# Shaping a minibinder for a TerB family protein

The target is a TerB family tellurite resistance protein from Bacteroidales, possibly a single domain of it.

Target sequence: MNGKLSYSNEDDKCYGATGMAIGLMVFNGEDMLDSMNLDANPGAIMDMRDMFYFNGNPGLSAKSAWQRIKANYGLTVAMLISNVMCRSMVLDRSSVSAEMRQRIYEVVAEEGRESCGLDDDEISRIFNQEYTVLFRVFNHTGVHGIVHDFADTFKRRRIMSRLEILEALRALSTL

Starting design: MEEFDPKKFFFEMMYKFAKDILKEIEKNPEKFEEEDEREKKRLKREGDEEELKLFEKFYRRLAIFLKYLREKEEREKRKRR

This is the structural model for those sequences.
């Protein structure tokens, strides 16, 4: 169960989603977050905002479109890493195995090549840089406290709005 | 019963974000092409050969991404039938 992406129980789901929300906050992607629902299907626990609302610029070019696509790729990589790190390092109090790290990398590399045309050097740079940052985050004892408190609230409320999520994670900015 | 599938999650994130981009391009493809030609001309005028090569790389990568999205939309339509 340690470090696996499949969820073994409700705590695994809850801490995975909590990790993803923190990963978004760390990489300044919180504008994308709309709500969280613990009772949703595993892939739908985090609901993201409708980007039409913020993409009203009619001057979209190939360069700007690509830059936005690449930024979303980076945020998605961070969310997957954070999911596993939060479950392994905070819930299970264990390290992320080398096998699990490699498994995450293989998924994001395949998707980066297929969806974004990224080469291996670009993919590995993004992954390793984010992994290093997120490892430091989830190794921090103050973050453990924030995660446990968030998880307790999320299990109690089942559904949290954007404002509730941001309020519950505001303490991250003091670390 | 659905387990967490990281490939499915990754696709849903990429698709949800990028459908706005596709809709914006489809609204006015001529304006999209016009902006690209303007940027390309600017880069040639300024003599920035490295940035021009990077611009061409962006164009190819966007084409890959648009193909990926359309193939995925076609699969979703077939599942609903």
């Amino acid at each position: 169960m340690n470090g696996k992406l499949s969820y073994s129980n409700e705590d695994d789901k809850c801490y995975g989603a909590t990790g993803m929300a923190i990963g978004l906050m760390v990489f300044n992607g919180e504008d994308m977050l709309d709500s969280m629902n613990l009772d949703a299907n595993p892939g739908a626990i985090m609901d993201m905002r409708d980007m039409f609302y913020f993409n009203g610029n009619p001057g979209l070019s190939a360069k700007s479109a690509w830059q936005r696509i690449k930024a979303n790729y980076g945020l998605t990589v961070a969310m997957l890493i954070s999911n596993v790190m939060c479950r392994s390092m905070v819930l299970d109090r264990s390290s992320v195995s080398a096998e699990m790290r490699q498994r995450i990398y293989e998924v994001v590399a395949e998707e980066g090549r297929e969806s974004c045309g990224l080469d291996d050097d670009e993919i590995s740079r993004i992954f390793n840089q984010e992994y290093t940052v997120l490892f430091r985050v989830f190794n921090h004892t103050g973050v453990h406290g924030i995660v446990h408190d968030f998880a307790d609230t999320f299990k109690r409320r089942r559904i949290m709005s954007r404002l509730e999520i941001l309020e519950a994670l505001r303490a991250l900015s003091t670390l | 019963m659905e387990e967490f599938d990281p490939k499915k999650f990754f696709f849903e994130m990429m698709y949800k974000f990028a459908k706005d981009i596709l809709k914006e391009i489809e609204k006015n493809p001529e304006k999209f092409e016009e902006e690209d030609e303007r940027e390309k001309k600017r880069l040639k005028r300024e003599g920035d050969e490295e940035e021009l090569k990077l611009f061409e790389k962006f164009y190819r990568r966007l084409a890959i991404f648009l193909k990926y999205l359309r193939e995925k939309e076609e699969r979703e339509k077939r599942k609903r039938r």

The starting design is an 81-residue minibinder with three helices. Its N-terminal loop lies near target Leu5, Tyr7 and Pro42. Helix 1 sets Phe9, Phe10 and Met13 against the target helix bearing Thr76, Met79 and Leu80. Helix 2 meets target Leu60 to Ala62, and helix 3 reaches target Trp66 and the region around Ser115.

All structures and outcomes here are model predictions, and experiments could show otherwise. Each design makes substitutions in the running best and is compared with it. Residues belong to the binder unless labelled as the target's.

## 1. Glu3Thr + Phe9Ile

Glu3, in the opening loop, grazes target Ser6 and Pro42, while Phe9 rests on target Met20, Thr76, Met79 and Leu80. The modelled interface holds level, and the starting design stays. Thr3 brushes target Pro42, and Ile9 only skims target Met20 and Thr76. This greasy patch apparently accepts a smaller hydrophobic side chain.

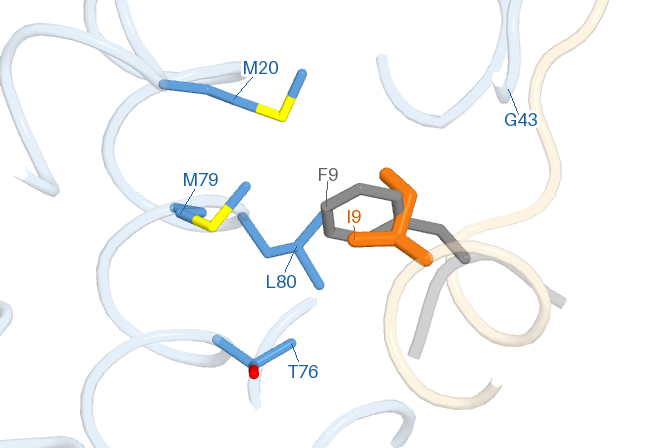
Phe9Ile near target Met20, Thr76, Met79 and Leu80, with the old side chain gray, the new one orange and target residues blue. Dashes in these pictures mark polar contacts in a single prediction; some don't hold up in repeat predictions, and the text doesn't count them.

## 2. Lys7Ile + Phe65Leu

Lys7 forms a salt bridge with target Glu110, and Phe65, in helix 3, lies against target Ile69 and Ser115. This design underperforms badly in silico and is dropped. No reliable binding arrangement emerges. Lost charge pairing or lost aromatic bulk could be responsible, but the two cannot be separated.

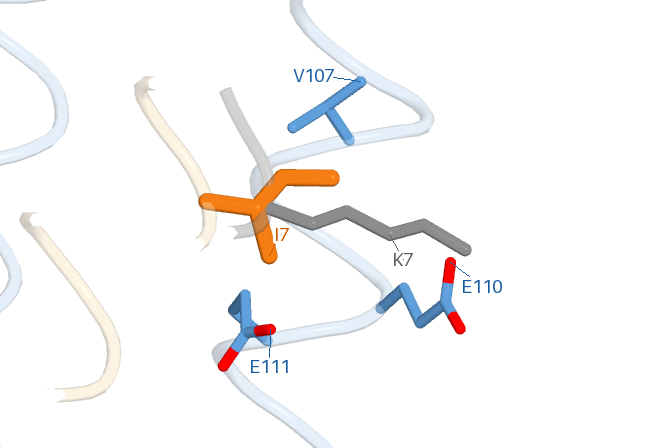
Lys7Ile beside target Val107, Glu110 and Glu111.

## 3. Glu3Asp + Phe9Ile + Glu35Met

Glu3 and Phe9 have their starting contacts, and Glu35, in helix 2, touches target Gly59. Predicted binding is essentially unchanged, so the starting design remains. Met35 adds target Pro58, Asp3 stays peripheral, and Ile9 just reaches target Thr76. Again, thinner packing at position 9 seems tolerable.

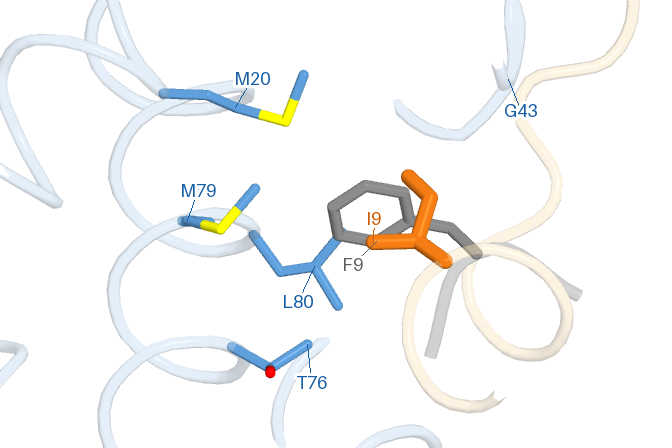
Phe9Ile among target Met20, Thr76, Met79 and Leu80.

## 4. Asp20Gly

Asp20, in helix 1, hydrogen-bonds to the backbone of target Met51 and Phe52, but sits close to the like charge of target Asp50. The substitution is expected neither to help nor to hurt, and is not kept. Gly20 merely brushes target Phe54. Relief from repulsion may offset the lost hydrogen bonds.

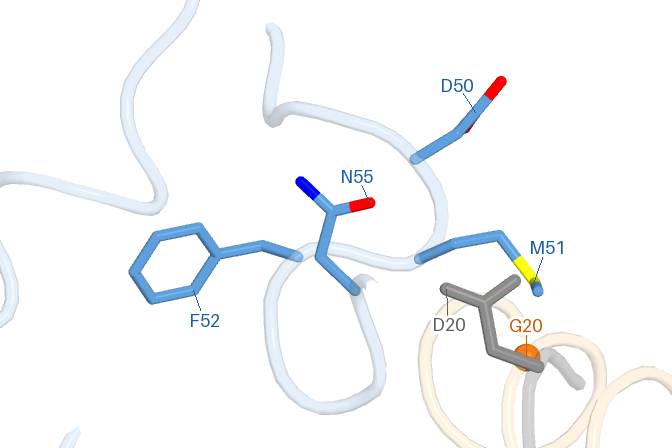
Asp20Gly next to target Asp50, Met51 and Phe52.

## 5. Met14Gln

Met14, midway along helix 1, leans on target Asn72 and Tyr73. In silico the design performs much as before, leaving the running best unchanged. Gln14 hydrogen-bonds to target Asn72, so a polar contact plausibly compensates for lost packing.

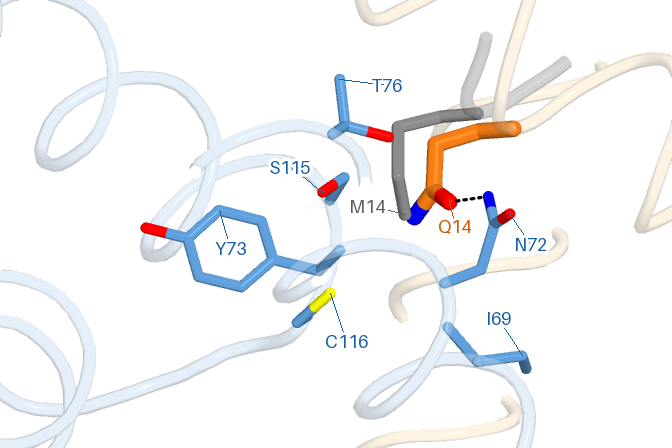
Met14Gln near target Ile69, Asn72 and Tyr73.

## 6. Lys7His + Ala18Gln + Asp20Gly

Lys7 pairs with target Glu110, Ala18 has no lasting target contact, and Asp20 lies by target Asp50 to Phe52. The modelled interface improves, and this becomes the running best.

His7 lies against target Val107 and Glu110 and hydrogen-bonds to target Glu111. Gln18 reaches target Ile69 and Asn72, while Gly20 removes the like-charge pairing. Asp20Gly alone was neutral, so the gain probably involves the other substitutions.

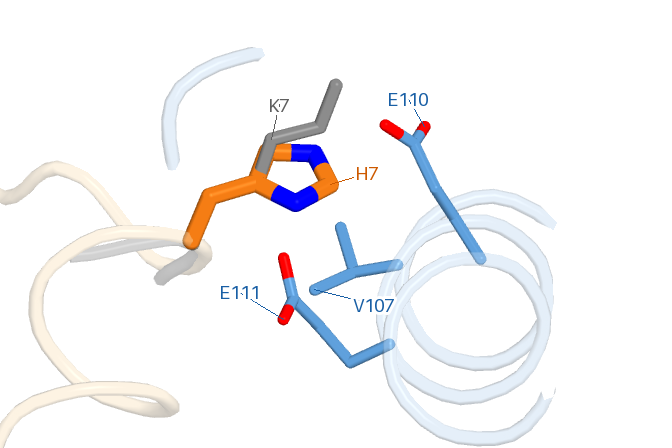
Lys7His with target Val107, Glu110 and Glu111.

## 7. Gln18Ala

This reversion removes the side chain touching target Ile69 and Asn72. Predicted binding hardly moves, and the running best keeps Gln18. Ala18 has no persistent contact, so the glutamine looks dispensable. By elimination, His7 is the likeliest source of the previous gain, perhaps because its ring offers both packing and hydrogen bonding, though it has not been tested alone.

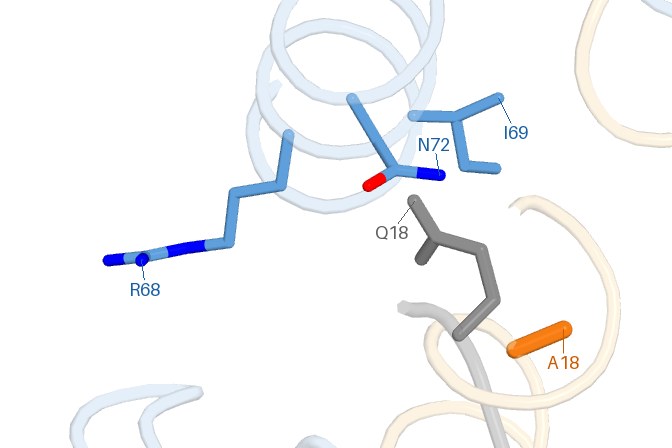
Gln18Ala facing target Arg68, Ile69 and Asn72.

## 8. Glu3Asp + Phe17Val + Glu24Ala

Glu3 skims target Ser6 and Pro42. In helix 1, Phe17 now contacts target Met32, Met48, Asn72 and Leu75, and Glu24 touches target Leu60. The design ties with the running best in silico and is set aside. Val17 retains only target Asn72, and Ala24 meets target Phe54. New packing by Met14, Ile21 and Ile25 may make up for the missing ring.

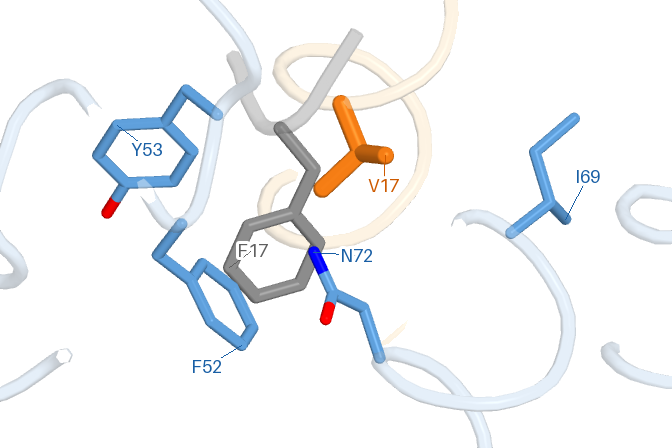
Phe17Val near target Phe52, Tyr53, Ile69 and Asn72, with the old binder superimposed on the new pose.

## 9. Glu3Asp + Phe4Tyr + Pro6Gln

Next to the lightly engaged Glu3, Phe4 nestles against target Leu5, Tyr7, Pro42 and Leu80. Pro6, at the start of helix 1, touches target Leu5, Leu80 and Val107. The result is expected to be a weaker binder and is discarded.

The binder shifts. Gln6 hydrogen-bonds to target Asn83, but Tyr4 only grazes target Leu5 and Ser6, Asp3 loses contact, and Glu2 loses its backbone bond to target Tyr7. Glu3Asp was tolerated earlier, so the added polarity at positions 4 and 6 probably unsettles this hydrophobic corner.

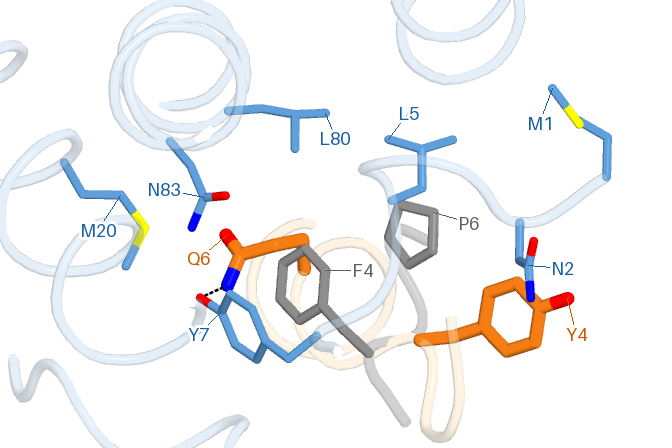
Phe4Tyr and Pro6Gln around target Leu5, Tyr7, Leu80 and Asn83.

## 10. Phe10Tyr + Ile21Leu

Phe10 sits among target Tyr73, Thr76, Val77, Val108 and Glu111, while Ile21, further along helix 1, touches target Arg68. The pair outperforms the running best in silico and replaces it.

Tyr10 keeps its ring against target Tyr73, Thr76 and Glu111 and adds a hydrogen bond to target Ser115. Leu21 settles on target Ala65 and Ile69. A hydroxyl with a partner and a better-fitting aliphatic side chain are both plausible gains, but neither is isolated.

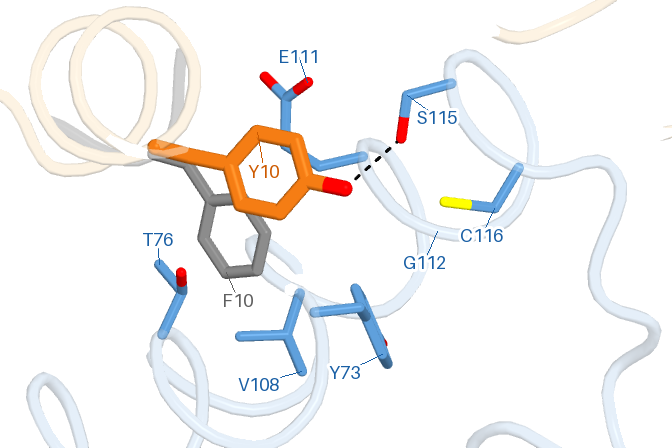
Phe10Tyr amid target Tyr73, Thr76, Glu111 and Ser115.

## 11. Glu3Ala

Glu3 makes only glancing contact with target Lys4, Leu5, Ser6 and Pro42. The modelled interface deteriorates sharply, and the substitution is rejected. The binder has no dependable placement, which such light contacts do not explain. Since threonine and aspartate were tolerated, the loop may need a polar residue here.

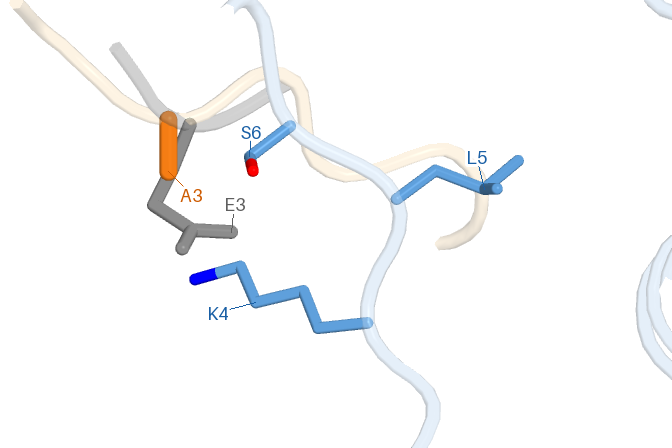
Glu3Ala alongside target Lys4, Leu5 and Ser6.

## 12. Glu3Thr + Phe17Gln

Glu3 lies at the interface's edge, and Phe17 now packs only against target Asn72. No clear change in binding is predicted, so design 10 stands. Thr3 remains marginal, while Gln17 touches target Met32 and Asn72 and makes a backbone hydrogen bond with target Met51. Position 17 appears not to need an aromatic ring.

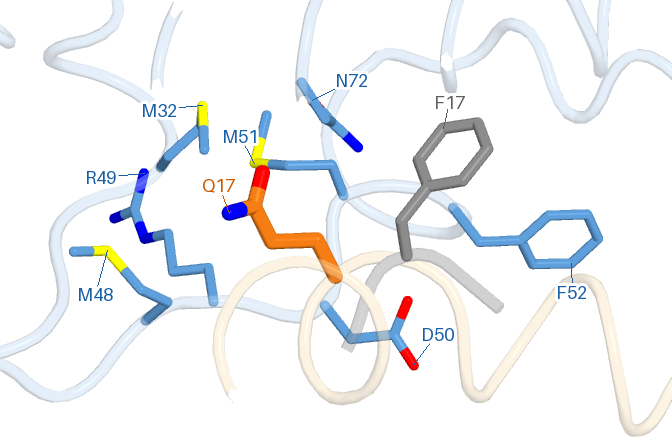
Glu3Thr's companion substitution, Phe17Gln, near target Met32, Met48, Met51 and Asn72.

## 13. Glu2Asp

In the running best, Glu2 forms a salt bridge with target Lys13, a backbone hydrogen bond with target Tyr7, and packing with target Pro42. Shortening it is expected to hurt greatly, and Glu2 stays.

Asp2 keeps only target Pro42, and Phe4 loses its backbone bond to target Leu5. The charge is the same, so reach probably matters: aspartate, one methylene shorter, seems unable to hold the lysine and keep the loop aligned.

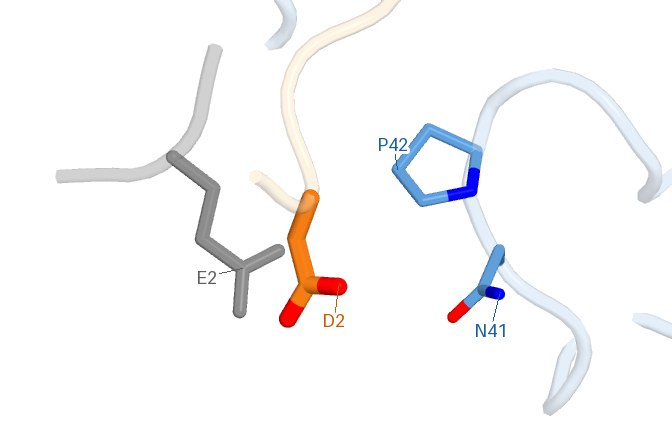
Glu2Asp by target Asn41 and Pro42, with the old binder superimposed on the new pose.

## 14. Met13Ile + Glu24Asp

Met13 lies between target Met48, Thr76 and Met79, and Glu24 rests on target Leu60. A far weaker binder is predicted, and neither substitution is kept. No trustworthy complex is obtained. Position 24 accepted alanine earlier, so suspicion falls on the branched isoleucine replacing a flexible methionine, although Asp24 cannot be cleared.

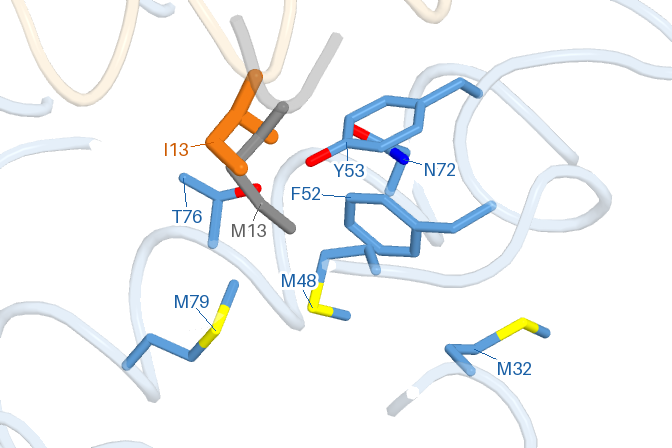
Met13Ile among target Met48, Thr76 and Met79.

## 15. Glu3Met + Met14His + Ile25Trp

Glu3 brushes the target's N-terminal segment, Met14 contacts target Ile69, Asn72 and Tyr73, and Ile25, late in helix 1, has no regular partner. The design heavily underperforms in silico and goes no further. Its placement is too uncertain to give contacts. A nonpolar residue at position 3 echoes design 11, but either new ring could also crowd its surroundings.

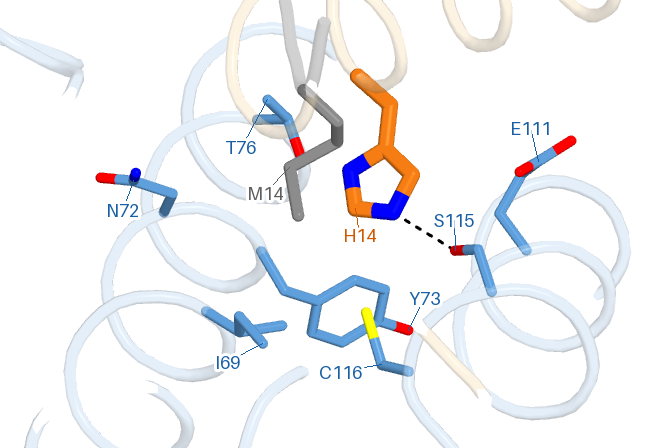
Met14His near target Ile69, Asn72 and Tyr73.

## 16. Phe9Tyr

Phe9 occupies the patch formed by target Met20, Thr76, Met79 and Leu80. With this one added hydroxyl, the modelled interface deteriorates severely, so Phe9 is retained. No convincing bound structure remains. Because the smaller isoleucine was tolerated, the site probably lacks room or a hydrogen-bond partner for the hydroxyl, unlike the site around Tyr10.

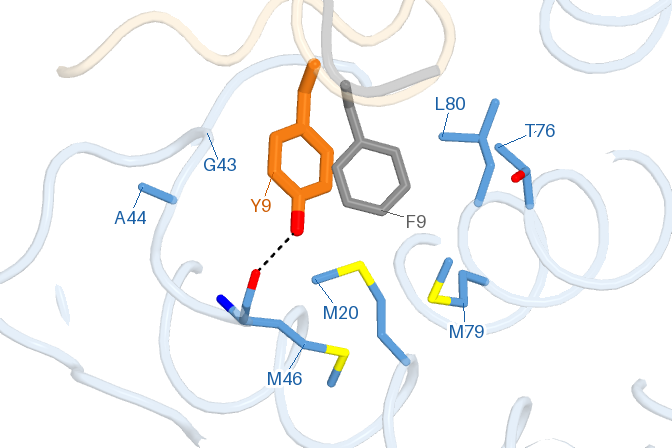
Phe9Tyr against target Met20, Thr76, Met79 and Leu80.

## 17. Phe17Leu

Phe17 packs against target Asn72 alone. The substitution is expected to help, and this design becomes the running best. Leu17 reaches target Met32 and Met48 as well as Asn72, while Lys16 trades its salt bridge with target Asp47 for a hydrogen bond to the backbone of target Met46. Leucine may suit these methionines by being longer than valine, less polar than glutamine and easier to accommodate than a flat ring.

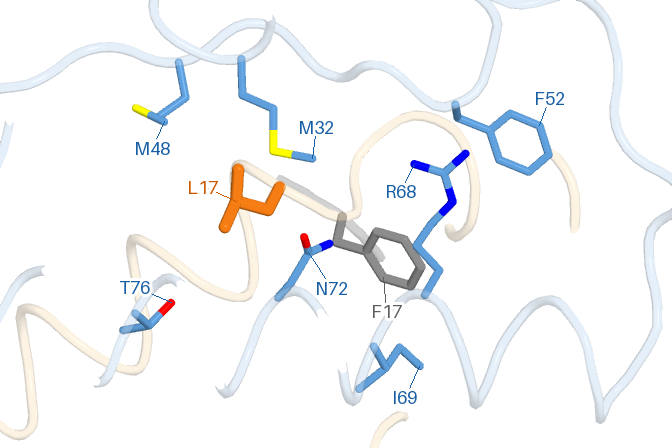
Phe17Leu with target Met32, Met48 and Asn72.

## 18. Glu3Asp

Glu3 lightly touches target Ser6 and Pro42. The modelled interface is about as good as before, and Glu3 stays. Asp3 hydrogen-bonds to target Ser6, but an exposed bond of this kind probably adds little because water competes for both partners.

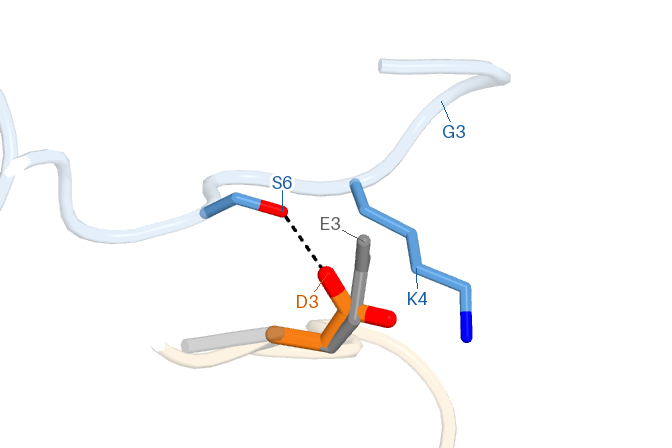
Glu3Asp beside target Gly3, Lys4 and Ser6.

## What the predictions favor

The overall best is design 17, carrying Lys7His + Phe10Tyr + Phe17Leu + Ala18Gln + Asp20Gly + Ile21Leu. It outperforms the starting design by a wide margin in silico, and its interface is predicted with confidence.

Final design: MEEFDPHKFYFEMMYKLQKGLLKEIEKNPEKFEEEDEREKKRLKREGDEEELKLFEKFYRRLAIFLKYLREKEEREKRKRR

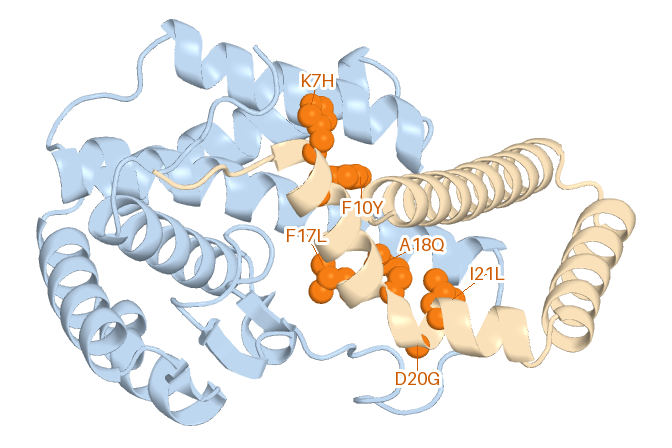
The whole final complex, with the target pale blue, the binder pale orange and side chains that differ from the start as orange spheres.

The predictions favor a hydrophobic face on helix 1: Phe9 on the patch around target Met20 and Leu80, Met13 by target Met48 and Met79, and Leu17 against target Met32 and Met48. Leu21 near target Ala65 extends that face, and His7 and Tyr10 add rings that hydrogen-bond to target Glu111 and Ser115, though these three appeared only in combinations. Positions 14, 18 and 20 allow some variation.

In the opening loop, the models prefer glutamate at position 2, long enough to reach target Lys13, a polar residue at 3, and nonpolar Phe4 and Pro6. Helix 3 contributes Arg61 against target Glu122 and Phe65 against target Ile69, with neither tested alone.

The clearest things to avoid are a hydroxyl on the ring at position 9, a shortened acid at 2 and alanine at 3. Isoleucine at 7 or 13 and leucine at 65 are also suspect, on evidence from combined substitutions. Overall, the predictions for this target favor well-fitted nonpolar side chains, with polar groups placed where a partner is within reach.